Changing an antibody Fv against bacterial phosphoribosyl-AMP cyclohydrolase

Target, phosphoribosyl-AMP cyclohydrolase: MTLDPQIAARLKRNADGLVTAVVQERGSKDVLMVAWMDDAALARTLETREATYYSRSRGQQWVKGETSGHTQYVHSVRLDCDGDTVLLTVDQVGGACHTGDHSCFDADVLLHPQD

Starting Fv: VH: EVQLQESGPSLVKPSQTLSLTCSVTGDSITDGNWSWIRKFPGNKLEYMGYIDDGGKTEYHPSLKSRISITRDTSKNQYYLQLNSVTTEDTATYYCARGVLDYWGQGTSVTVSS VL: DIVLTQSPATLSVTPGDSVSLSCRASQSVGHFLHWYQQKSHESPRLLIKYAERLLSGIPSRFSGSGSGTDFTLSINSVETEDFGMYFCQQNRELLPTFGGGTKLEIK

Folding the sequences together gives this model.
């Protein structure tokens, strides 16, 4: 899929042509995971509302949960002020992390929250 | 193109174990979830369970005591075993991929004396 | 344990009629509702995913709508090849459930 040129012009990509995606749960606002997107992954996400990311290890895009069932239905996508990060607000089925956790940030607490 | 094909006996006696095979071509069963679904007489569908890419399983609660889903990655096959069958297990059995986008043709199983 | 209730159980129509099939969930499934067609002696075929997205190769006379608990599959000007069973399926949770189905038959 081809990304809208007006959106593409606003992106600040890293050296590999990627932007950061921050993924948050709709409602709770919990941050579920962080992933990478190329232009095609972002274009597919915008068109289909199926969260689509770029895998650096596989060198290709992938639709979150398409084969595992841990799907993310995209409610909204917002671009940050610098254009290097998108925020996806999603409905998450099951755990977002490949570890099975609700959030990838449930793994290790380095500084415990106060109040 | 991904293809799934069920095979196994069409007749099983009550109290015996139903064993079915799903043969997969065009995709690896080490990628994603692989499911068993059945359709009863009267057209009711029941999702039975799945085996994931790491070999872990999840089963419909009503079947947990008698169902087993296993796989053989070297043959690209996965299996259904349903113990202690009764006539109420008479159904057409399907294997299916992932978010149920690809289905096998189905195999009819009758449980009868 | 999310129950999907489809209505009507049977819908008898003449080719050319437009119809709507209902699916109601016992609790919200958001947009995680999908529609399948099953003709006699065939496997189920996915028509629509996420309530509204028509799959490639499915005729444009099919459409879906709804979110949360109330969903509709619409067929504009039914054709003879459309007769058969229609099922809704939710996967808001990892173990999906299916509706009881609607039989679309010729009047």
């Amino acid at each position: 899929m081809t990304l809208d040129p007006q959106i593409a012009a606003r992106l600040k990509r890293n050296a590999d042509g990627l932007v950061t995606a921050v993924v948050q749960e709709r409602g709770s606002k919990d941050v579920l995971m962080v992933a990478w997107m190329d232009d095609a992954a972002l274009a597919r996400t915008l068109e289909t509302r199926e969260a689509t990311y770029y895998s650096r290890s596989r060198g290709q895009q992938w639709v979150k949960g398409e084969t595992s069932g841990h799907t993310q239905y995209v409610h909204s996508v917002r671009l940050d002020c610098d254009g290097d990060t998108v925020l996806l607000t999603v409905d998450q089925v099951g755990g977002a992390c490949h570890t099975g956790d609700h959030s990838c940030f449930d793994a290790d607490v380095l500084l415990h929250p106060q109040d | 193109e991904v293809q799934l094909q069920e095979s196994g006996p069409s007749l099983v006696k009550p109290s015996q174990t139903l064993s079915l095979t799903c043969s997969v071509t065009g995709d690896s069963i080490t990628d994603g979830n692989w499911s068993w679904i059945r359709k009863f007489p009267g057209n009711k569908l029941e999702y039975m369970g799945y085996i994931d890419d790491g070999g872990k399983t999840e089963y419909h609660p009503s079947l947990k005591s008698r169902i087993s889903i296993t796989r053989d990655t070297s043959k690209n096959q996965y299996y259904l075993q349903l113990n202690s069958v009764t006539t109420e297990d008479t159904a057409t059995y399907y294997c299916a991929r992932g978010v149920l986008d690809y289905w096998g043709q189905g195999t009819s199983v009758t449980v009868s004396s | 344990d999310i129950v999907l209730t489809q209505s009507p159980a049977t819908l008898s129509v003449t080719p050319g009629d437009s119809v709507s099939l209902s699916c109601r969930a016992s609790q919200s499934v958001g947009h995680f509702l999908h529609w399948y067609q099953q003709k006699s002696h065939e496997s189920p075929r996915l028509l629509i995913k996420y309530a509204e997205r028509l799959l490639s190769g499915i005729p444009s006379r099919f459409s879906g709508s709804g979110s949360g608990t109330d969903f509709t599959l619409s067929i504009n000007s039914v054709e003879t090849e459309d007769f058969g069973m229609y099922f809704c399926q939710q996967n808001r949770e990892l173990l999906p459930t299916f509706g009881g189905g609607t039989k679309l038959e010729i009047k």

The target site comprises a loop from G65 to T71, strand residues Y73, D91 and Q92, helix residue T48, and loop residues E50, V93 and G94. Numbering runs sequentially along each chain and follows no antibody scheme. The structures are computed rather than measured, as is every verdict on whether a change strengthens, weakens or maintains binding. Each mutant is built from and compared with the current lead, initially the starting Fv.

1. Light-chain Y50 rests against target E50 and Y73, and light-chain R92 hydrogen-bonds to the backbone of target Q92. What do Y50->D and R92->Q do together? Result: Predicted affinity decreases sharply, and both are dropped. No reliable pose emerges. Aspartate may sacrifice ring packing and repel target E50, but the two effects cannot be separated.

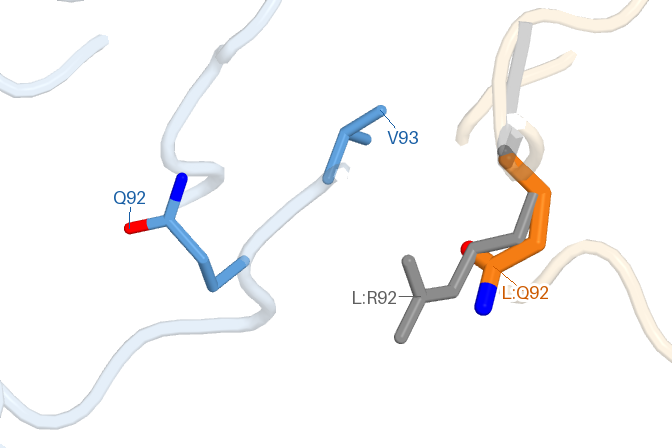
Light-chain R92->Q, laid onto the earlier pose near target Q92 and V93, with the old side chain gray, the new one orange and target residues blue. Throughout, dashed lines are the polar contacts of just the one model drawn; the description keeps to bonds found in a majority of the models.

2. Light-chain R53 touches target T48 and forms a salt bridge with target E50. How does R53->N fare? Result: It outperforms in silico and becomes the current lead. Asparagine keeps the T48 contact and hydrogen-bonds to that residue's backbone. Heavy-chain V99 gains a backbone hydrogen bond with target E66, and light-chain K49 settles against target E50. The shorter side chain may allow a closer fit.

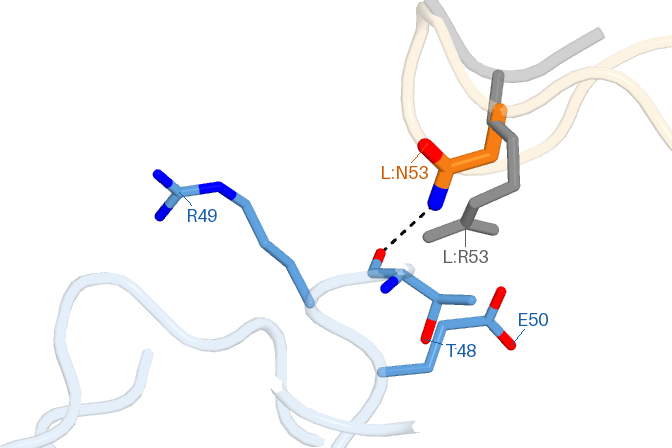
Light-chain R53->N beside target T48, R49 and E50.

3. With light-chain N53 touching and hydrogen-bonding to target T48, what follows from N53->K? Result: The change is expected to hurt, so N53 stays. Lysine still touches T48 but bonds to the backbone of target E47 instead, and heavy-chain V99 loses its hydrogen bond with target E66. Long, positive side chains seem to fit less well here.

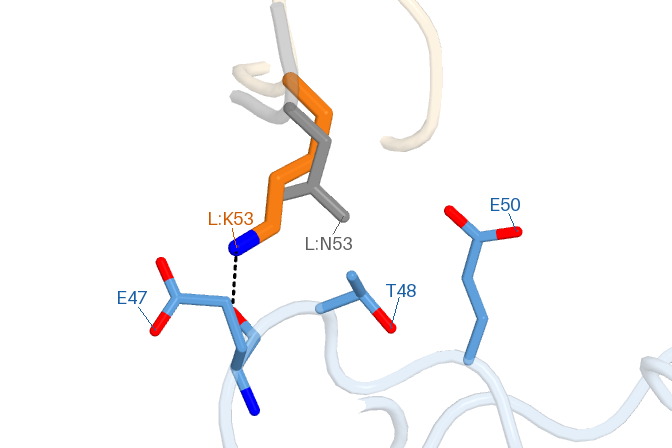
Light-chain N53->K beside target E47, T48 and E50.

4. Heavy-chain V99 meets target E66 through packing and a backbone hydrogen bond, while light-chain H31 lies against target Y73. What about V99->H with H31->Y? Result: The mutant underperforms badly in silico and is set aside. Its pose is uncertain. Either larger side chain could crowd the interface.

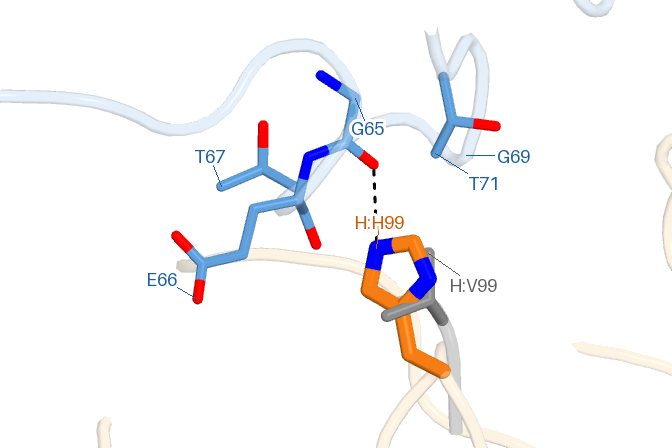
Heavy-chain V99->H near target G65, E66 and T67.

5. Heavy-chain D31 grazes target R58, and light-chain L94 nestles against target H70, V93 and G94. What happens with D31->L and L94->V? Result: The pair is expected to reduce affinity and is not kept. Heavy-chain L31 finds no stable contact, and light-chain V94 only brushes leucine's partners. Valine's shorter reach is a plausible cause, though it is not tested alone.

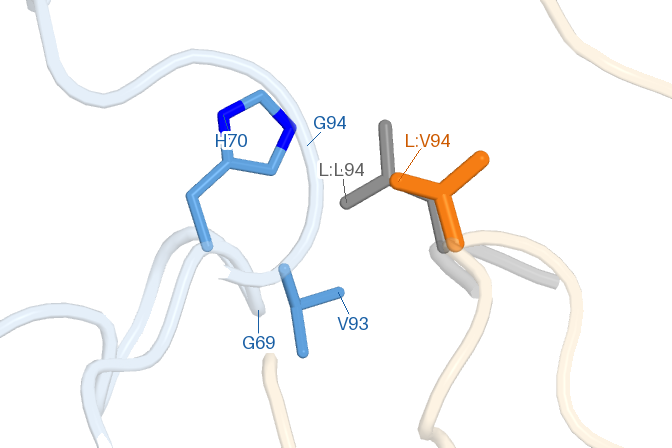
Light-chain L94->V near target H70, V93 and G94.

6. Heavy-chain V99 and light-chain N53 touch and hydrogen-bond to target E66 and T48, respectively. How do V99->E and N53->T compare? Result: Predicted affinity decreases greatly, leaving the current lead in place. The mutant cannot be placed with confidence. Repulsion between the new glutamate and target E66 is a reasonable guess, but threonine may contribute.

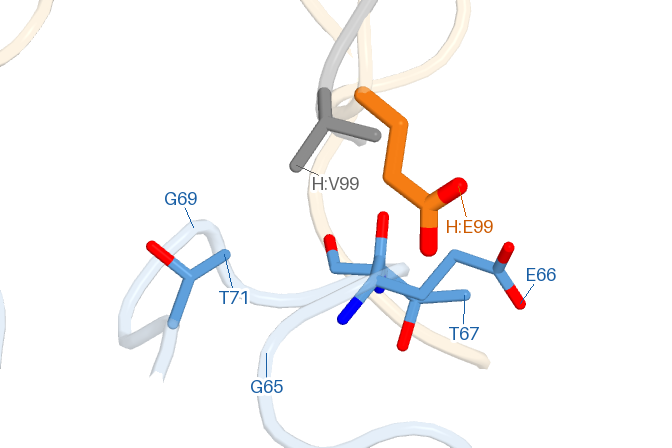
Heavy-chain V99->E, laid onto the earlier pose near target G65, E66 and T67.

7. Heavy-chain N33 hydrogen-bonds to the backbones of target T67 and S68 and leans on S68, while light-chain N91 skims target V93. What comes of N33->R with N91->S? Result: Together they are expected to enhance affinity, and both join the current lead. Arginine keeps the backbone-to-backbone bond with T67 and the S68 packing but loses the S68 hydrogen bond. Serine still only skims V93. These contacts do not explain the gain, and neither change can be credited alone.

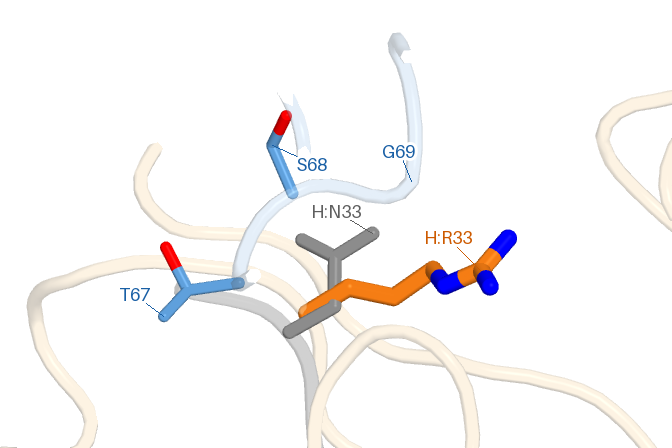
Heavy-chain N33->R beside target T67, S68 and G69.

8. Light-chain F32 spans target Y73, D91 and V93. What does F32->L do? Result: It underperforms in silico, so F32 remains. Leucine reaches only Y73. Light-chain K49 also loses a salt bridge with target E66, and light-chain N53 its packing against target T48. The broad, flat ring probably covers this patch better.

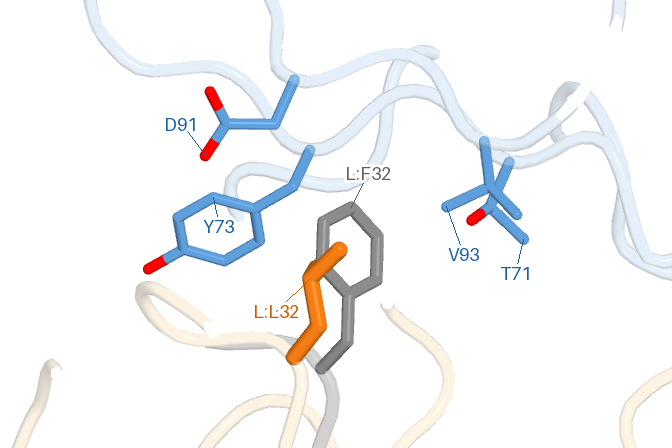
Light-chain F32->L near target Y73, D91 and V93.

9. Heavy-chain R97 makes only glancing contact with target T67. What is the effect of R97->K? Result: Predicted affinity is about the same, and R97 is retained. Lysine sits more fully against T67 without evident benefit, suggesting that either positive side chain serves.

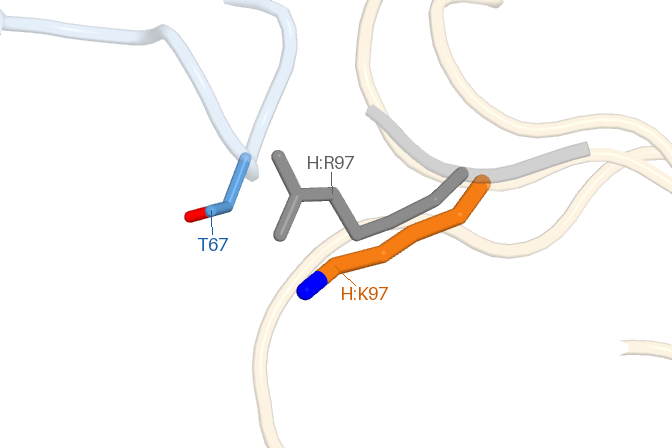
Heavy-chain R97->K beside target T67.

10. Heavy-chain G32 lightly touches target T67 and S68. How does G32->D fare? Result: Predicted affinity decreases, and the change is discarded. Aspartate packs against T67, but target E66 loses its bonds to heavy-chain V99 and light-chain K49, and light-chain L94 slips off target G94. An added negative charge near E66 may unsettle the fit.

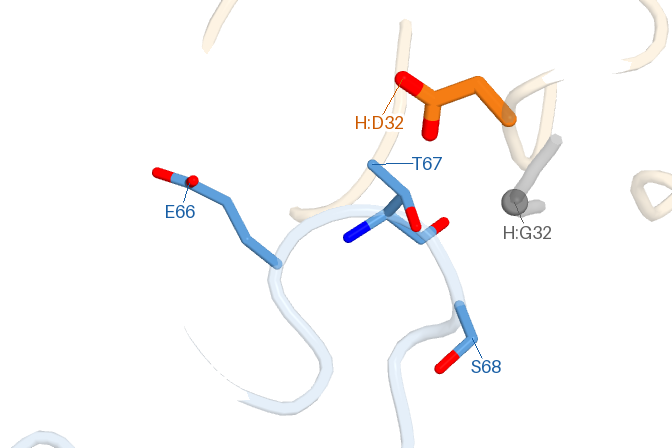
Heavy-chain G32->D near target E66, T67 and S68.

11. Light-chain F32 covers target Y73, D91 and V93. Light-chain K49, a framework residue, forms salt bridges with target E50 and E66 while lying near positively charged target R44. What do F32->W and K49->T bring? Result: They are expected to hurt severely, and neither is kept. No dependable pose is found. Threonine cannot form those salt bridges and tryptophan may be too bulky, so either could be responsible.

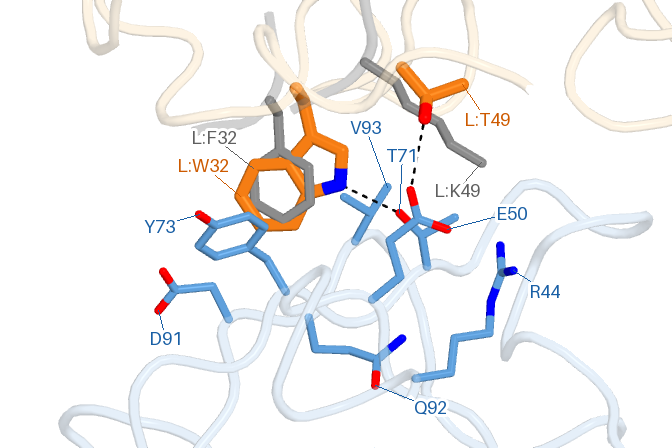
Light-chain F32->W and K49->T among target R44, E50, Y73, D91 and V93.

12. Light-chain R92 hydrogen-bonds to the backbone of target Q92. What happens with R92->L? Result: This is expected to reduce affinity, so arginine stays. Leucine merely brushes target V93, and light-chain L94 loses its packing there. Arginine's hydrogen bond, which a leucine side chain cannot supply, may steady this binder loop.

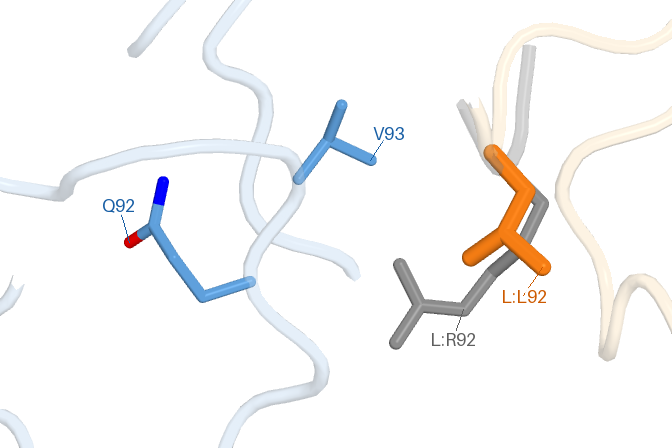
Light-chain R92->L beside target Q92 and V93.

13. Heavy-chain G98 has faint contact with target E66 and T67. What about G98->K? Result: The mutant underperforms in silico and is dropped. Lysine only grazes target T67 and S68. Heavy-chain R33 gains hydrogen bonds to target S68 and H70, but heavy-chain V99 and light-chain K49 lose their bonds to target E66. Making room for lysine may shift the binder's hold on the loop.

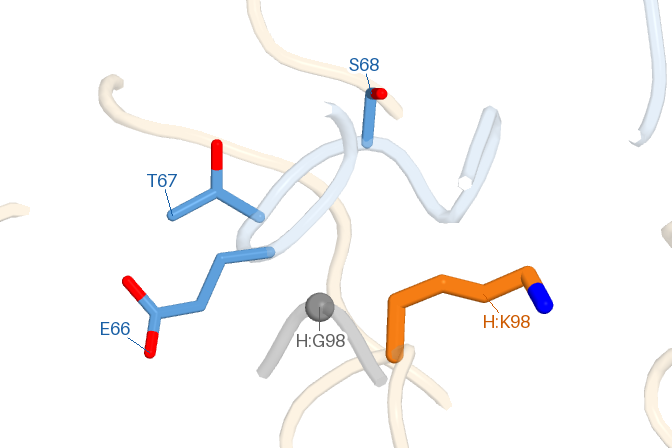
Heavy-chain G98->K near target E66, T67 and S68.

14. Heavy-chain G32 skims target T67 and S68, and light-chain Y50 rests on target E50 and Y73. How do G32->A and Y50->F perform? Result: Predicted affinity increases, making this the current lead. Alanine packs against T67, while phenylalanine keeps tyrosine's partners and adds target T71. Either added contact could account for the gain.

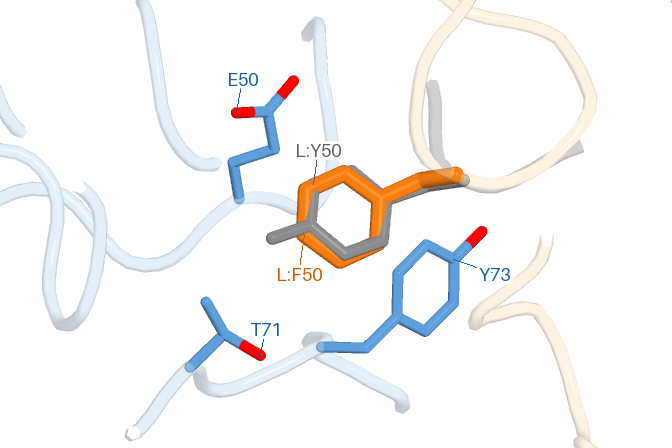
Light-chain Y50->F beside target E50, T71 and Y73.

15. Light-chain F50 contacts target E50, T71 and Y73. What does the reversal F50->Y do? Result: Predicted affinity is essentially unchanged, and F50 stays. Tyrosine keeps E50 and Y73 but gives up T71. Since either ring serves, heavy-chain G32->A probably supplies most of the preceding gain, its methyl group reaching target T67 without aspartate's charge or bulk.

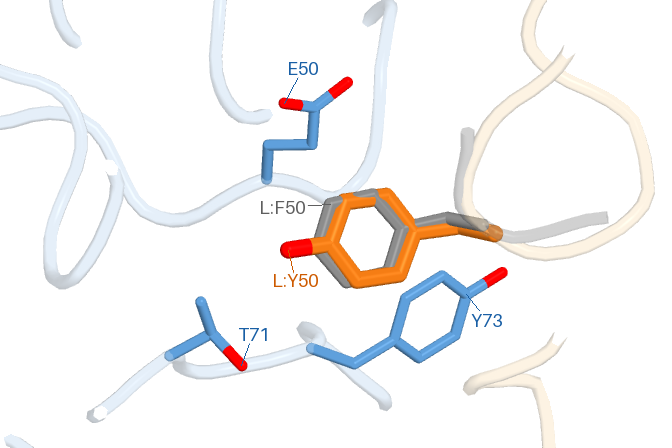
Light-chain F50->Y beside target E50, T71 and Y73.

The best design overall is mutant 14, carrying heavy-chain G32->A and N33->R with light-chain Y50->F, R53->N and N91->S. It far outperforms the starting Fv in silico, and its interface is predicted with confidence.

Final Fv: VH: EVQLQESGPSLVKPSQTLSLTCSVTGDSITDARWSWIRKFPGNKLEYMGYIDDGGKTEYHPSLKSRISITRDTSKNQYYLQLNSVTTEDTATYYCARGVLDYWGQGTSVTVSS VL: DIVLTQSPATLSVTPGDSVSLSCRASQSVGHFLHWYQQKSHESPRLLIKFAENLLSGIPSRFSGSGSGTDFTLSINSVETEDFGMYFCQQSRELLPTFGGGTKLEIK

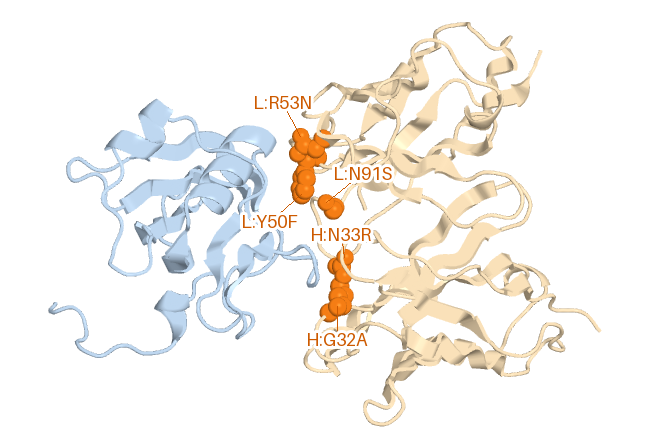
The whole final complex, with the target pale blue, the binder pale orange and side chains that differ from the start as orange spheres.

Along target E66 to S68, the predictions favor backbone hydrogen bonds from heavy-chain R33 and V99, and small, uncharged residues at heavy-chain A32, G98 and V99. Heavy-chain position 97 accepts arginine or lysine. Around target T48 and E50, they favor the short amide of light-chain N53 and the positive charge of light-chain K49, which also reaches target E66.

Over target Y73, they favor light-chain rings: H31, F32, and phenylalanine or tyrosine at position 50. Toward target Q92 to G94, they favor a long hydrogen-bond donor, light-chain R92, and the hydrophobic reach of light-chain L94.

Single changes argue against aspartate at heavy-chain 32, lysine at heavy-chain 98, long positive side chains at light-chain 53, and leucine at light-chain 32 or 92. Paired changes suggest, less certainly, avoiding new acidic residues facing target E50 or E66, extra bulk at already packed positions, and loss of light-chain K49. A new contact is not expected to help when it comes at the cost of the bonds to target E66.